Side-chain swaps in a nanobody against ribosome-binding factor A

This site asks a binder to cover exposed hydrophobic side chains that lie among charges. On the target, ribosome-binding factor A from Gammaproteobacteria, a helix presents W24 alongside R17, S20 and E21. One loop carries K28, P30 and E33, another carries L56, and a strand contributes S36 and T38. Burying the nonpolar groups generally pays only if their polar neighbors keep water or find new partners.

Target sequence: MPREYSRSQRMGAQVLRTLSELLWTEVKDPRLESASLTAVELSRDLSVARVYFSLLNPDDEPQPALDALTKASGFLRSKLGRAMKVRHVPELRFAHDDSIAHGSAMSKLIQDAIDQGNNGKD

Starting nanobody: EVQLVESGGGLVQAGGSLGLSCSASGLISLLLYIGWYRQAPGKQREFVARILKFGTTEYADTVKGRFTISRDNAKNTVYLQMNSLKPEDTAVYYCSSENIFNEQYWGQGTLVTVSS

Structure prediction before any mutation:
Amino acid sequence: MPREYSRSQRMGAQVLRTLSELLWTEVKDPRLESASLTAVELSRDLSVARVYFSLLNPDDEPQPALDALTKASGFLRSKLGRAMKVRHVPELRFAHDDSIAHGSAMSKLIQDAIDQGNNGKD
Amino acid sequence: EVQLVESGGGLVQAGGSLGLSCSASGLISLLLYIGWYRQAPGKQREFVARILKFGTTEYADTVKGRFTISRDNAKNTVYLQMNSLKPEDTAVYYCSSENIFNEQYWGQGTLVTVSS
Repeated sequence: MPREYSRSQRMGAQVLRTLSELLWTEVKDPRLESASLTAVELSRDLSVARVYFSLLNPDDEPQPALDALTKASGFLRSKLGRAMKVRHVPELRFAHDDSIAHGSAMSKLIQDAIDQGNNGKD
Repeated sequence: EVQLVESGGGLVQAGGSLGLSCSASGLISLLLYIGWYRQAPGKQREFVARILKFGTTEYADTVKGRFTISRDNAKNTVYLQMNSLKPEDTAVYYCSSENIFNEQYWGQGTLVTVSS
């Protein structure tokens, strides 16, 4: 069996795929037309999901998409809970994925662990 | 997965017009865009045009005003109407797409030759 942090990463990947499909099918906000979700980092207790997004054109300003995702966060959280059939749905916190400039989604995973102590990565 | 099949390539005289089509099949509901790239012999592949989920279109500066991209959702087909063609438009034209997970798909390409 994989290590416990590997289970958290597998659940994060499942959240990412499910949330990406929900965003694409259920949210019809033009500010999100070129947005895609790139990574999910779950806290250790699974209470928070940090969800990263990127834009098709990296020169576009990310704030309109961030505002749209934040506005939709409660709706998406509810849909996520039903789609995954779980009772304890993490709070969704969206952030722009600037890893294109830094070259790695791993940098964001490491930074999140530092910000939250050992949350979600161990 | 996603399959992209181009058609409509051929030989046309400078100043003429040609329409390309791209038929998409498979898991196409998750695509961010369907569009076109082209590659002339000895040159890098370059962006031509794309059409996004809500119908926003984007064009390379070199084709603006001459090329029009459109979509028929009932047929899952994207069209590239090329007008006022120039010899420098000669290239293999590739249909291209990217899904919401940033996985890229390419067709096999269709040759467009513009004679002077």

Numbering runs sequentially along each chain and follows no antibody scheme. Every structure and outcome here is computed, and none has been confirmed by experiment. Each mutant is built on, and compared with, the best design so far, called the incumbent. Swaps are always in the binder.

Mutant 1. The swaps are F54H in CDR2 and I100V in CDR3. F54 lies against the target's K28, P30 and E33, with a backbone hydrogen bond to E33, while I100 rests on the target's S20, E21 and W24. In a word, the prediction is worse, and by a wide margin. No reliable pose emerges. Both side chains shrink, so lost nonpolar contact is a possible cause. The starting design remains the incumbent.

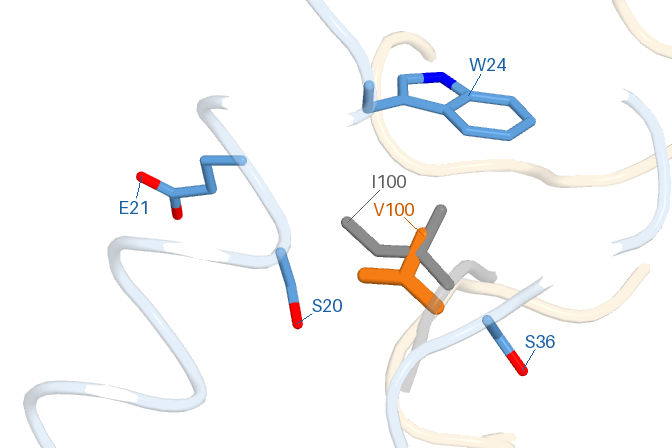
I100V laid onto the earlier pose near target S20, E21 and W24, with the old side chain gray, the new one orange and target residues blue. Each close-up shows one of several predicted models, with close polar atoms joined by dashes; the discussion ignores those that don't recur across predictions.

Mutant 2. F54Y accompanies I100V, replacing the same phenylalanine on the target's K28, P30 and E33 and the same isoleucine on its helix. Placed in the incumbent, the pair seems favorable to predicted binding. Y54 keeps the target's P30 and E33, including the backbone bond, and V100 keeps S20 and W24; contacts with K28 and E21 lapse. These contacts do not explain the gain, and neither swap can claim it alone. Since mutant 1 also has V100, however, tyrosine is clearly preferred to histidine at 54. Both swaps carry forward.

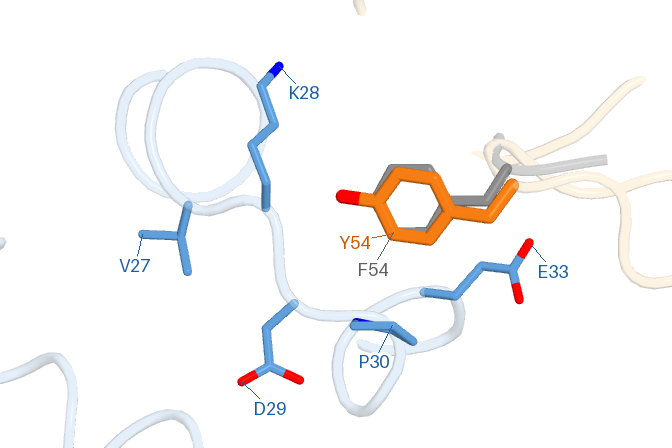
F54Y beside target K28, P30 and E33.

Mutant 3. L30P in CDR1 is paired with L52F in CDR2. L30 only grazes the target's E21, W24 and T25, whereas L52 nestles against its E33, S34 and L56. The computed result is a large loss in affinity, with no dependable placement of the binder. Proline may distort CDR1, or the rigid phenyl ring may fit poorly where leucine sits. The incumbent stays.

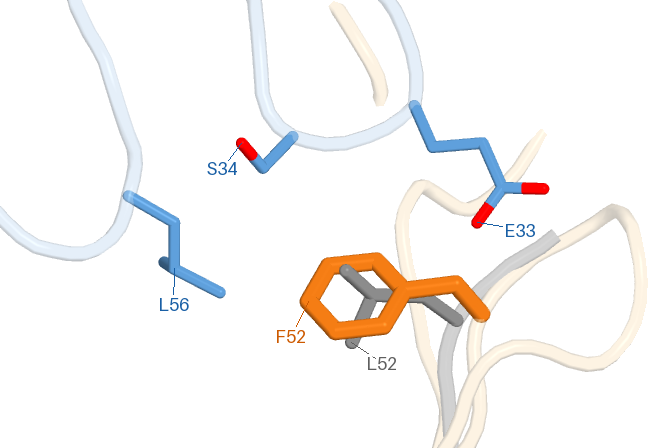
L52F beside target E33, S34 and L56.

Mutant 4. V100W and F101Q alter adjacent CDR3 residues. V100 touches the target's S20 and W24, and F101 covers its R17, S20 and E21. Introduced into this binder, they are a severe setback for predicted binding. The complex is too uncertain to read. Tryptophan may crowd a space that accommodates valine or isoleucine, and glutamine gives up a flat ring against the helix. Neither is kept.

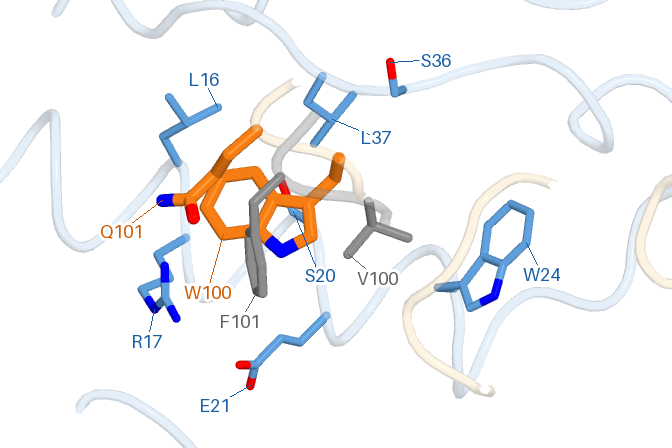
V100W and F101Q laid onto the earlier pose near target R17, S20, E21 and W24.

Mutant 5. L52N and Y54H both fall in CDR2, where L52 meets the target's E33, S34 and L56, and Y54 meets its P30 and E33. Bearing these swaps, the binder is predicted to bind far less strongly and finds no convincing pose. Both replacements are more polar, which plausibly weakens the cover over the target's P30 and L56. The incumbent is unchanged.

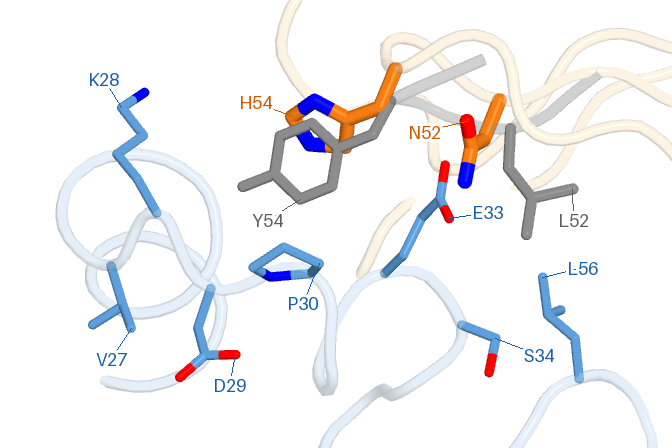
Y54H and L52N laid onto the earlier pose near target P30, E33, S34 and L56.

Mutant 6. L30R is combined with Y54H. L30 sits at the fringe of the target's E21, W24 and T25, and Y54 lies on its P30 and E33. The modelled verdict is much worse. No trustworthy pose shows whether arginine reaches the target's E21. H54 already compares poorly with tyrosine, so it could account for the loss without help from R30. Both swaps are dropped.

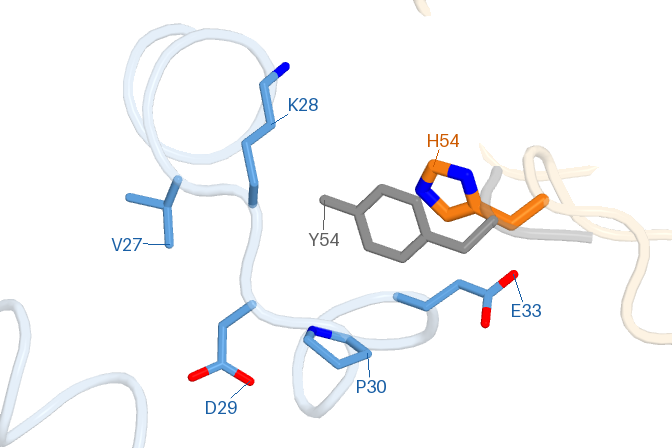
Y54H beside target K28, P30 and E33.

Mutant 7. The swaps are L31V in CDR1 and T56K in CDR2. L31 brushes the target's W24, and T56 hydrogen-bonds to the target's E33 through both backbone and side chain. In the incumbent, the pair appears unfavorable to predicted binding. V31 still just brushes W24. K56 leaves E33 for a salt bridge with the target's D60, and binder R50 gains a hydrogen bond to the backbone of target L56. An exposed ion pair may be poor compensation for two short-range bonds, though V31 could contribute to the loss. The incumbent holds.

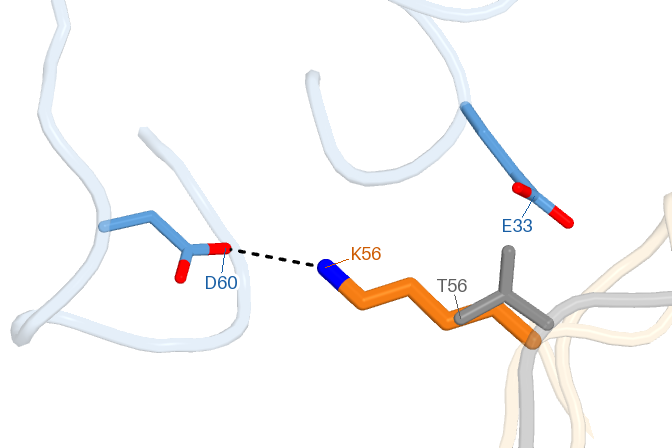
T56K with target E33 and D60.

Mutant 8. R50T and T56N change CDR2. R50 makes glancing contact with the target's L56 and N57, and T56 holds its two bonds to the target's E33. Against the target, the computed affinity falls steeply, and the pose is unresolved. Asparagine can donate hydrogen bonds, but perhaps not with threonine's geometry, and shortening R50 may remove support from the loop. The pair is set aside.

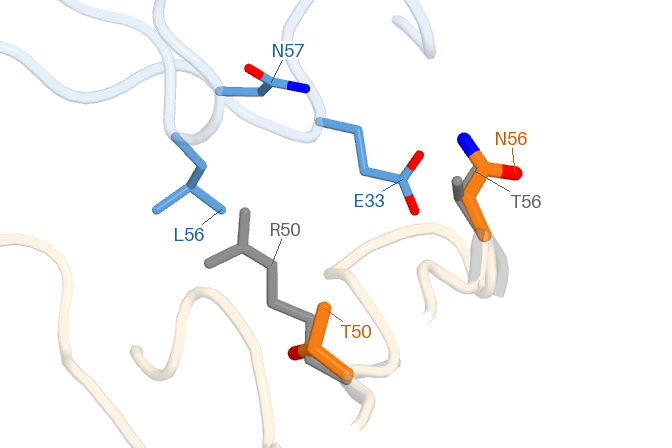
T56N and R50T laid onto the earlier pose near target E33, L56 and N57.

Mutant 9. Y54N and T56E replace two partners of the target's E33, with Y54 also covering the target's P30. For this binder they are a major predicted setback, leaving no credible complex. Asparagine offers no ring to lay on proline, and glutamate would put a negative charge beside E33 in place of a hydrogen-bond donor. Either could be responsible, and neither carries forward.

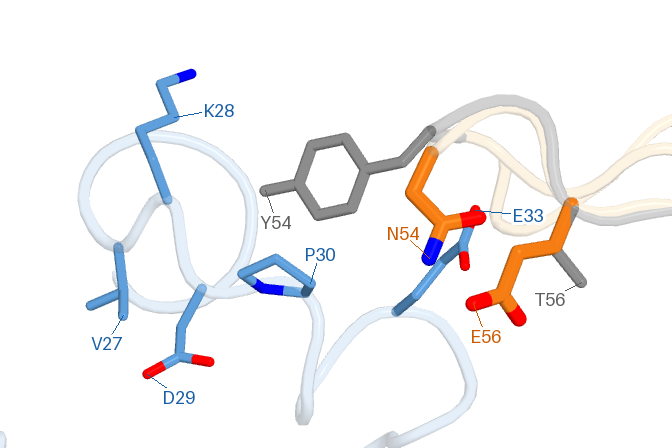
Y54N and T56E laid onto the earlier pose near target P30 and E33.

Mutant 10. L30W and L52Y replace the leucine that skims the target's E21, W24 and T25 and the leucine seated against its E33, S34 and L56. With these aromatics, the binder is expected to bind much less strongly. It has no well-defined pose. As with L52F, a ring at 52 may be too bulky, although W30 is not cleared. The incumbent remains.

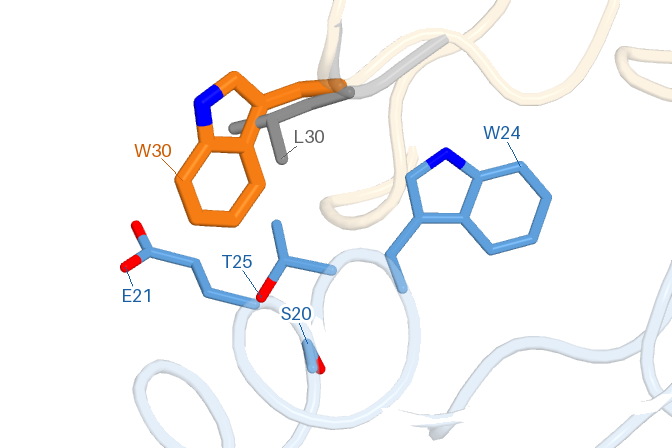
L30W laid onto the earlier pose near target E21, W24 and T25.

Mutant 11. L52Y comes with F101N. L52 contacts the target's E33, S34 and L56, while F101 spans its R17, S20 and E21. Summed up briefly, the prediction is far worse. No placement is reliable. A ring added at 52 and a ring removed at 101 could disturb both CDR2 and CDR3, so the blame cannot be divided. Both are discarded.

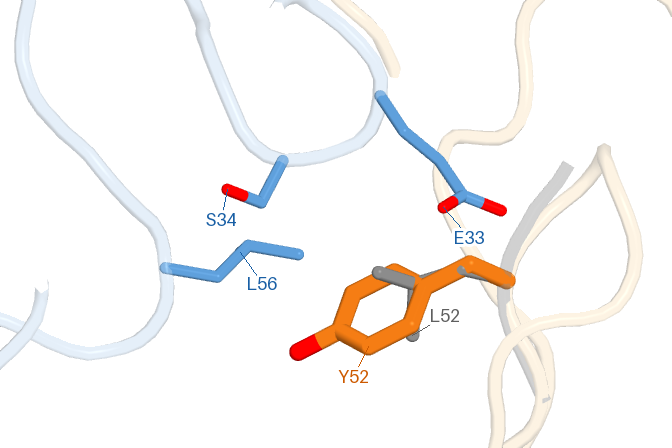
L52Y laid onto the earlier pose near target E33, S34 and L56.

Mutant 12. The swaps are R50K and F101V. R50 lightly touches the target's L56 and N57, and F101 lies along its R17, S20 and E21. In the incumbent, they seem strongly unfavorable to modelled binding, and the pose is again uncertain. Lysine retains charge and valine retains hydrophobicity, so those properties together are evidently not enough. The flat shape of the guanidinium or of the ring may matter. The incumbent stands.

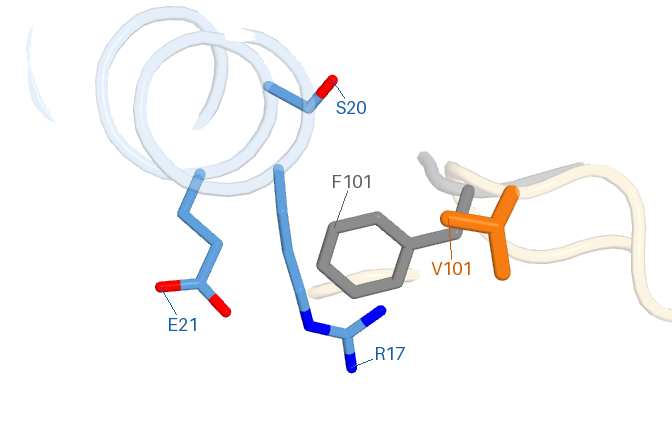
F101V laid onto the earlier pose near target R17, S20 and E21.

Mutant 13. R50S joins Y54H, replacing the arginine at the edge of the target's L56 and N57 and the tyrosine on its P30 and E33. The calculation gives a large loss in affinity and no firm pose. Histidine's smaller, more polar ring is again a likely cause, so this says little about serine at 50. Neither swap is retained.

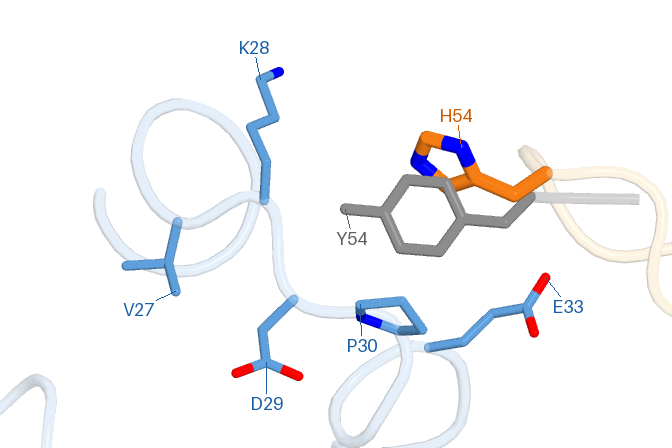
Y54H laid onto the earlier pose near target K28, P30 and E33.

Mutant 14. K53R in CDR2 is paired with N102L in CDR3. K53 lies on the target's W24 and hydrogen-bonds to its backbone, close to the like charge of target K28. N102 hydrogen-bonds to the target's S36. Introduced together, the swaps are an improvement for predicted binding. R53 keeps the same contacts, including the nearby positive charge. L102 trades the S36 bond for packing on the target's T38, while binder L32 loses contact with target L56. Arginine's broad guanidinium may suit tryptophan, or leucine may bury useful surface; the two effects are not separated. This becomes the incumbent.

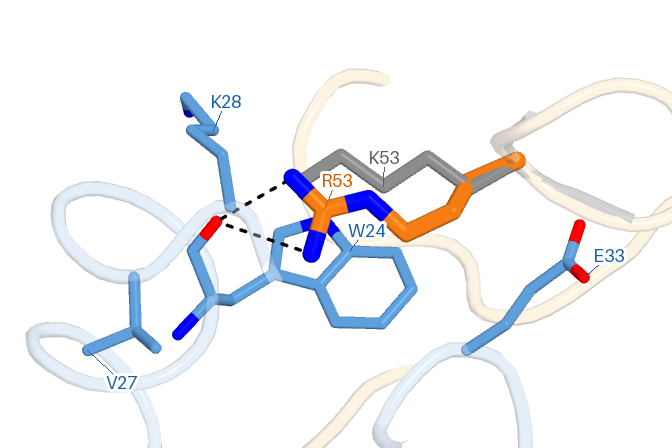
K53R near target W24 and K28, with the old binder laid onto the new pose.

Mutant 15. S29T in CDR1 and R53Y in CDR2 replace two partners of the target's W24. S29 makes a backbone hydrogen bond to it, and R53 both lies against it and bonds to its backbone. So substituted, the binder is predicted to bind far more weakly, with no secure pose. Tyrosine removes the repulsion with target K28 but probably cannot reach the backbone as lysine and arginine do. Threonine's extra methyl might also disturb CDR1. The incumbent is kept.

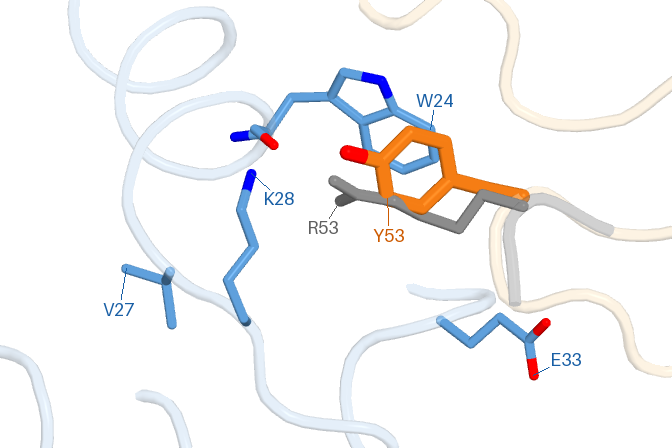
R53Y laid onto the earlier pose near target W24 and K28.

Mutant 16. E58N in CDR2 accompanies F101H in CDR3. E58 has no persistent contact with the target, and F101 covers the target's R17, S20 and E21. In a word, the prediction is better. H101 lets go of S20, stays against R17 and E21, and adds a hydrogen bond to E21, which binder L30 now also packs against. Unlike glutamine, asparagine or valine, histidine preserves a flat ring, and it can also satisfy the carboxylate. That is a plausible explanation, but N58, though still out of contact, removes a negative charge and may help. Both swaps enter the incumbent.

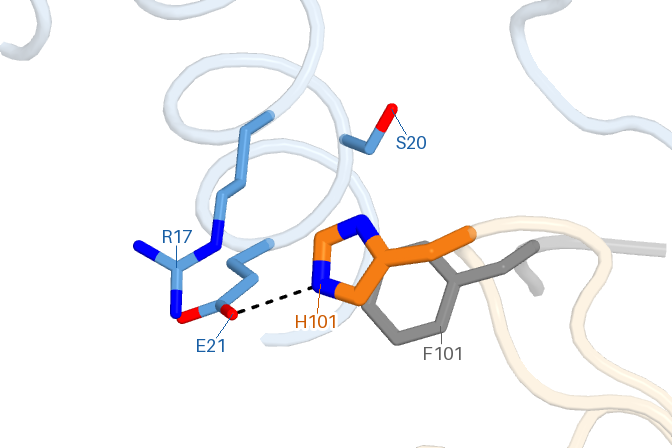
F101H beside target R17, S20 and E21.

Mutant 17. L52N and Y54H are applied to this newer incumbent, where L52 still meets the target's E33, S34 and L56, and Y54 its P30 and E33. Here the pair seems highly unfavorable to predicted binding, and the pose shifts. N52 bonds to the backbone of target E33 and touches target L56, while H54 retains only packing on E33. Binder R50 gains a bond to the backbone of target L56, and binder T56 packs on that leucine. However, binder residues 54, 55 and 56 all lose their backbone bonds to E33, and L30 leaves the target's E21. The two side chains apparently help hold CDR2 in register. The incumbent stays.

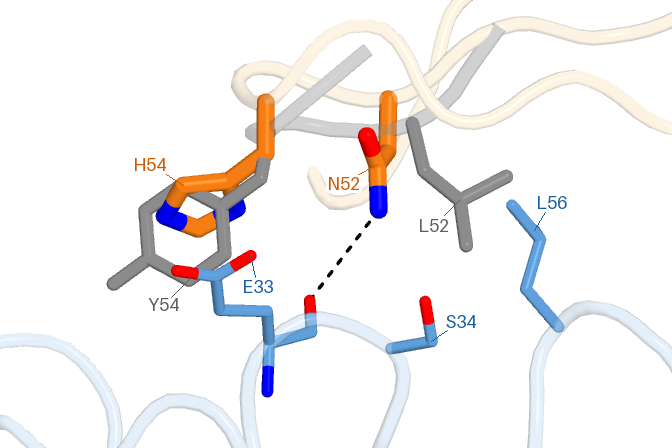
L52N and Y54H near target E33, S34 and L56, with the old binder laid onto the new pose.

The best design overall is mutant 16, carrying K53R, F54Y, E58N, I100V, F101H and N102L. It is predicted to bind far better than the start, with a confidently modelled interface.

Final nanobody: EVQLVESGGGLVQAGGSLGLSCSASGLISLLLYIGWYRQAPGKQREFVARILRYGTTNYADTVKGRFTISRDNAKNTVYLQMNSLKPEDTAVYYCSSENVHLEQYWGQGTLVTVSS

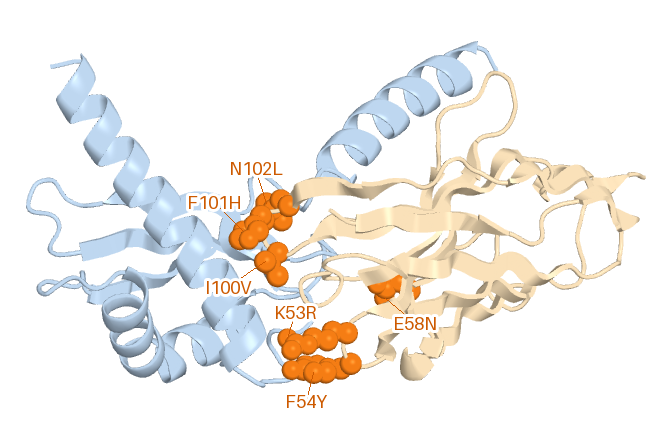
The final complex, with the target pale blue, the binder pale orange and side chains that differ from the start as orange spheres.

The predictions favor a binder that surrounds the target's W24 and holds its E33 with several hydrogen bonds. Binder S29, L32, R53 and V100 gather around W24, with a long basic side chain favored at 53 and a modest aliphatic one at 100. Binder Y54, G55 and T56 make backbone bonds to E33, and threonine's hydroxyl adds another. Position 54 wants a six-membered aromatic ring over the target's P30, while leucine at 52 and Y33 cover the target's L56. Position 101 wants a flat ring against the target's R17 and E21, and histidine there also bonds to the glutamate. The case for N58 and L102 is weaker, since neither is a steady contact in the final model.

The predictions disfavor histidine or asparagine at 54, aromatics or asparagine at 52, tyrosine at 53, tryptophan at 100 and loss of the ring at 101. Every mutant that replaces L30, R50 or T56 also fares worse. Because swaps come in pairs, these cautions are inferences, firmest for histidine at 54. A new salt bridge or hydrogen bond is not favored when it comes at the cost of the bonds to the target's E33.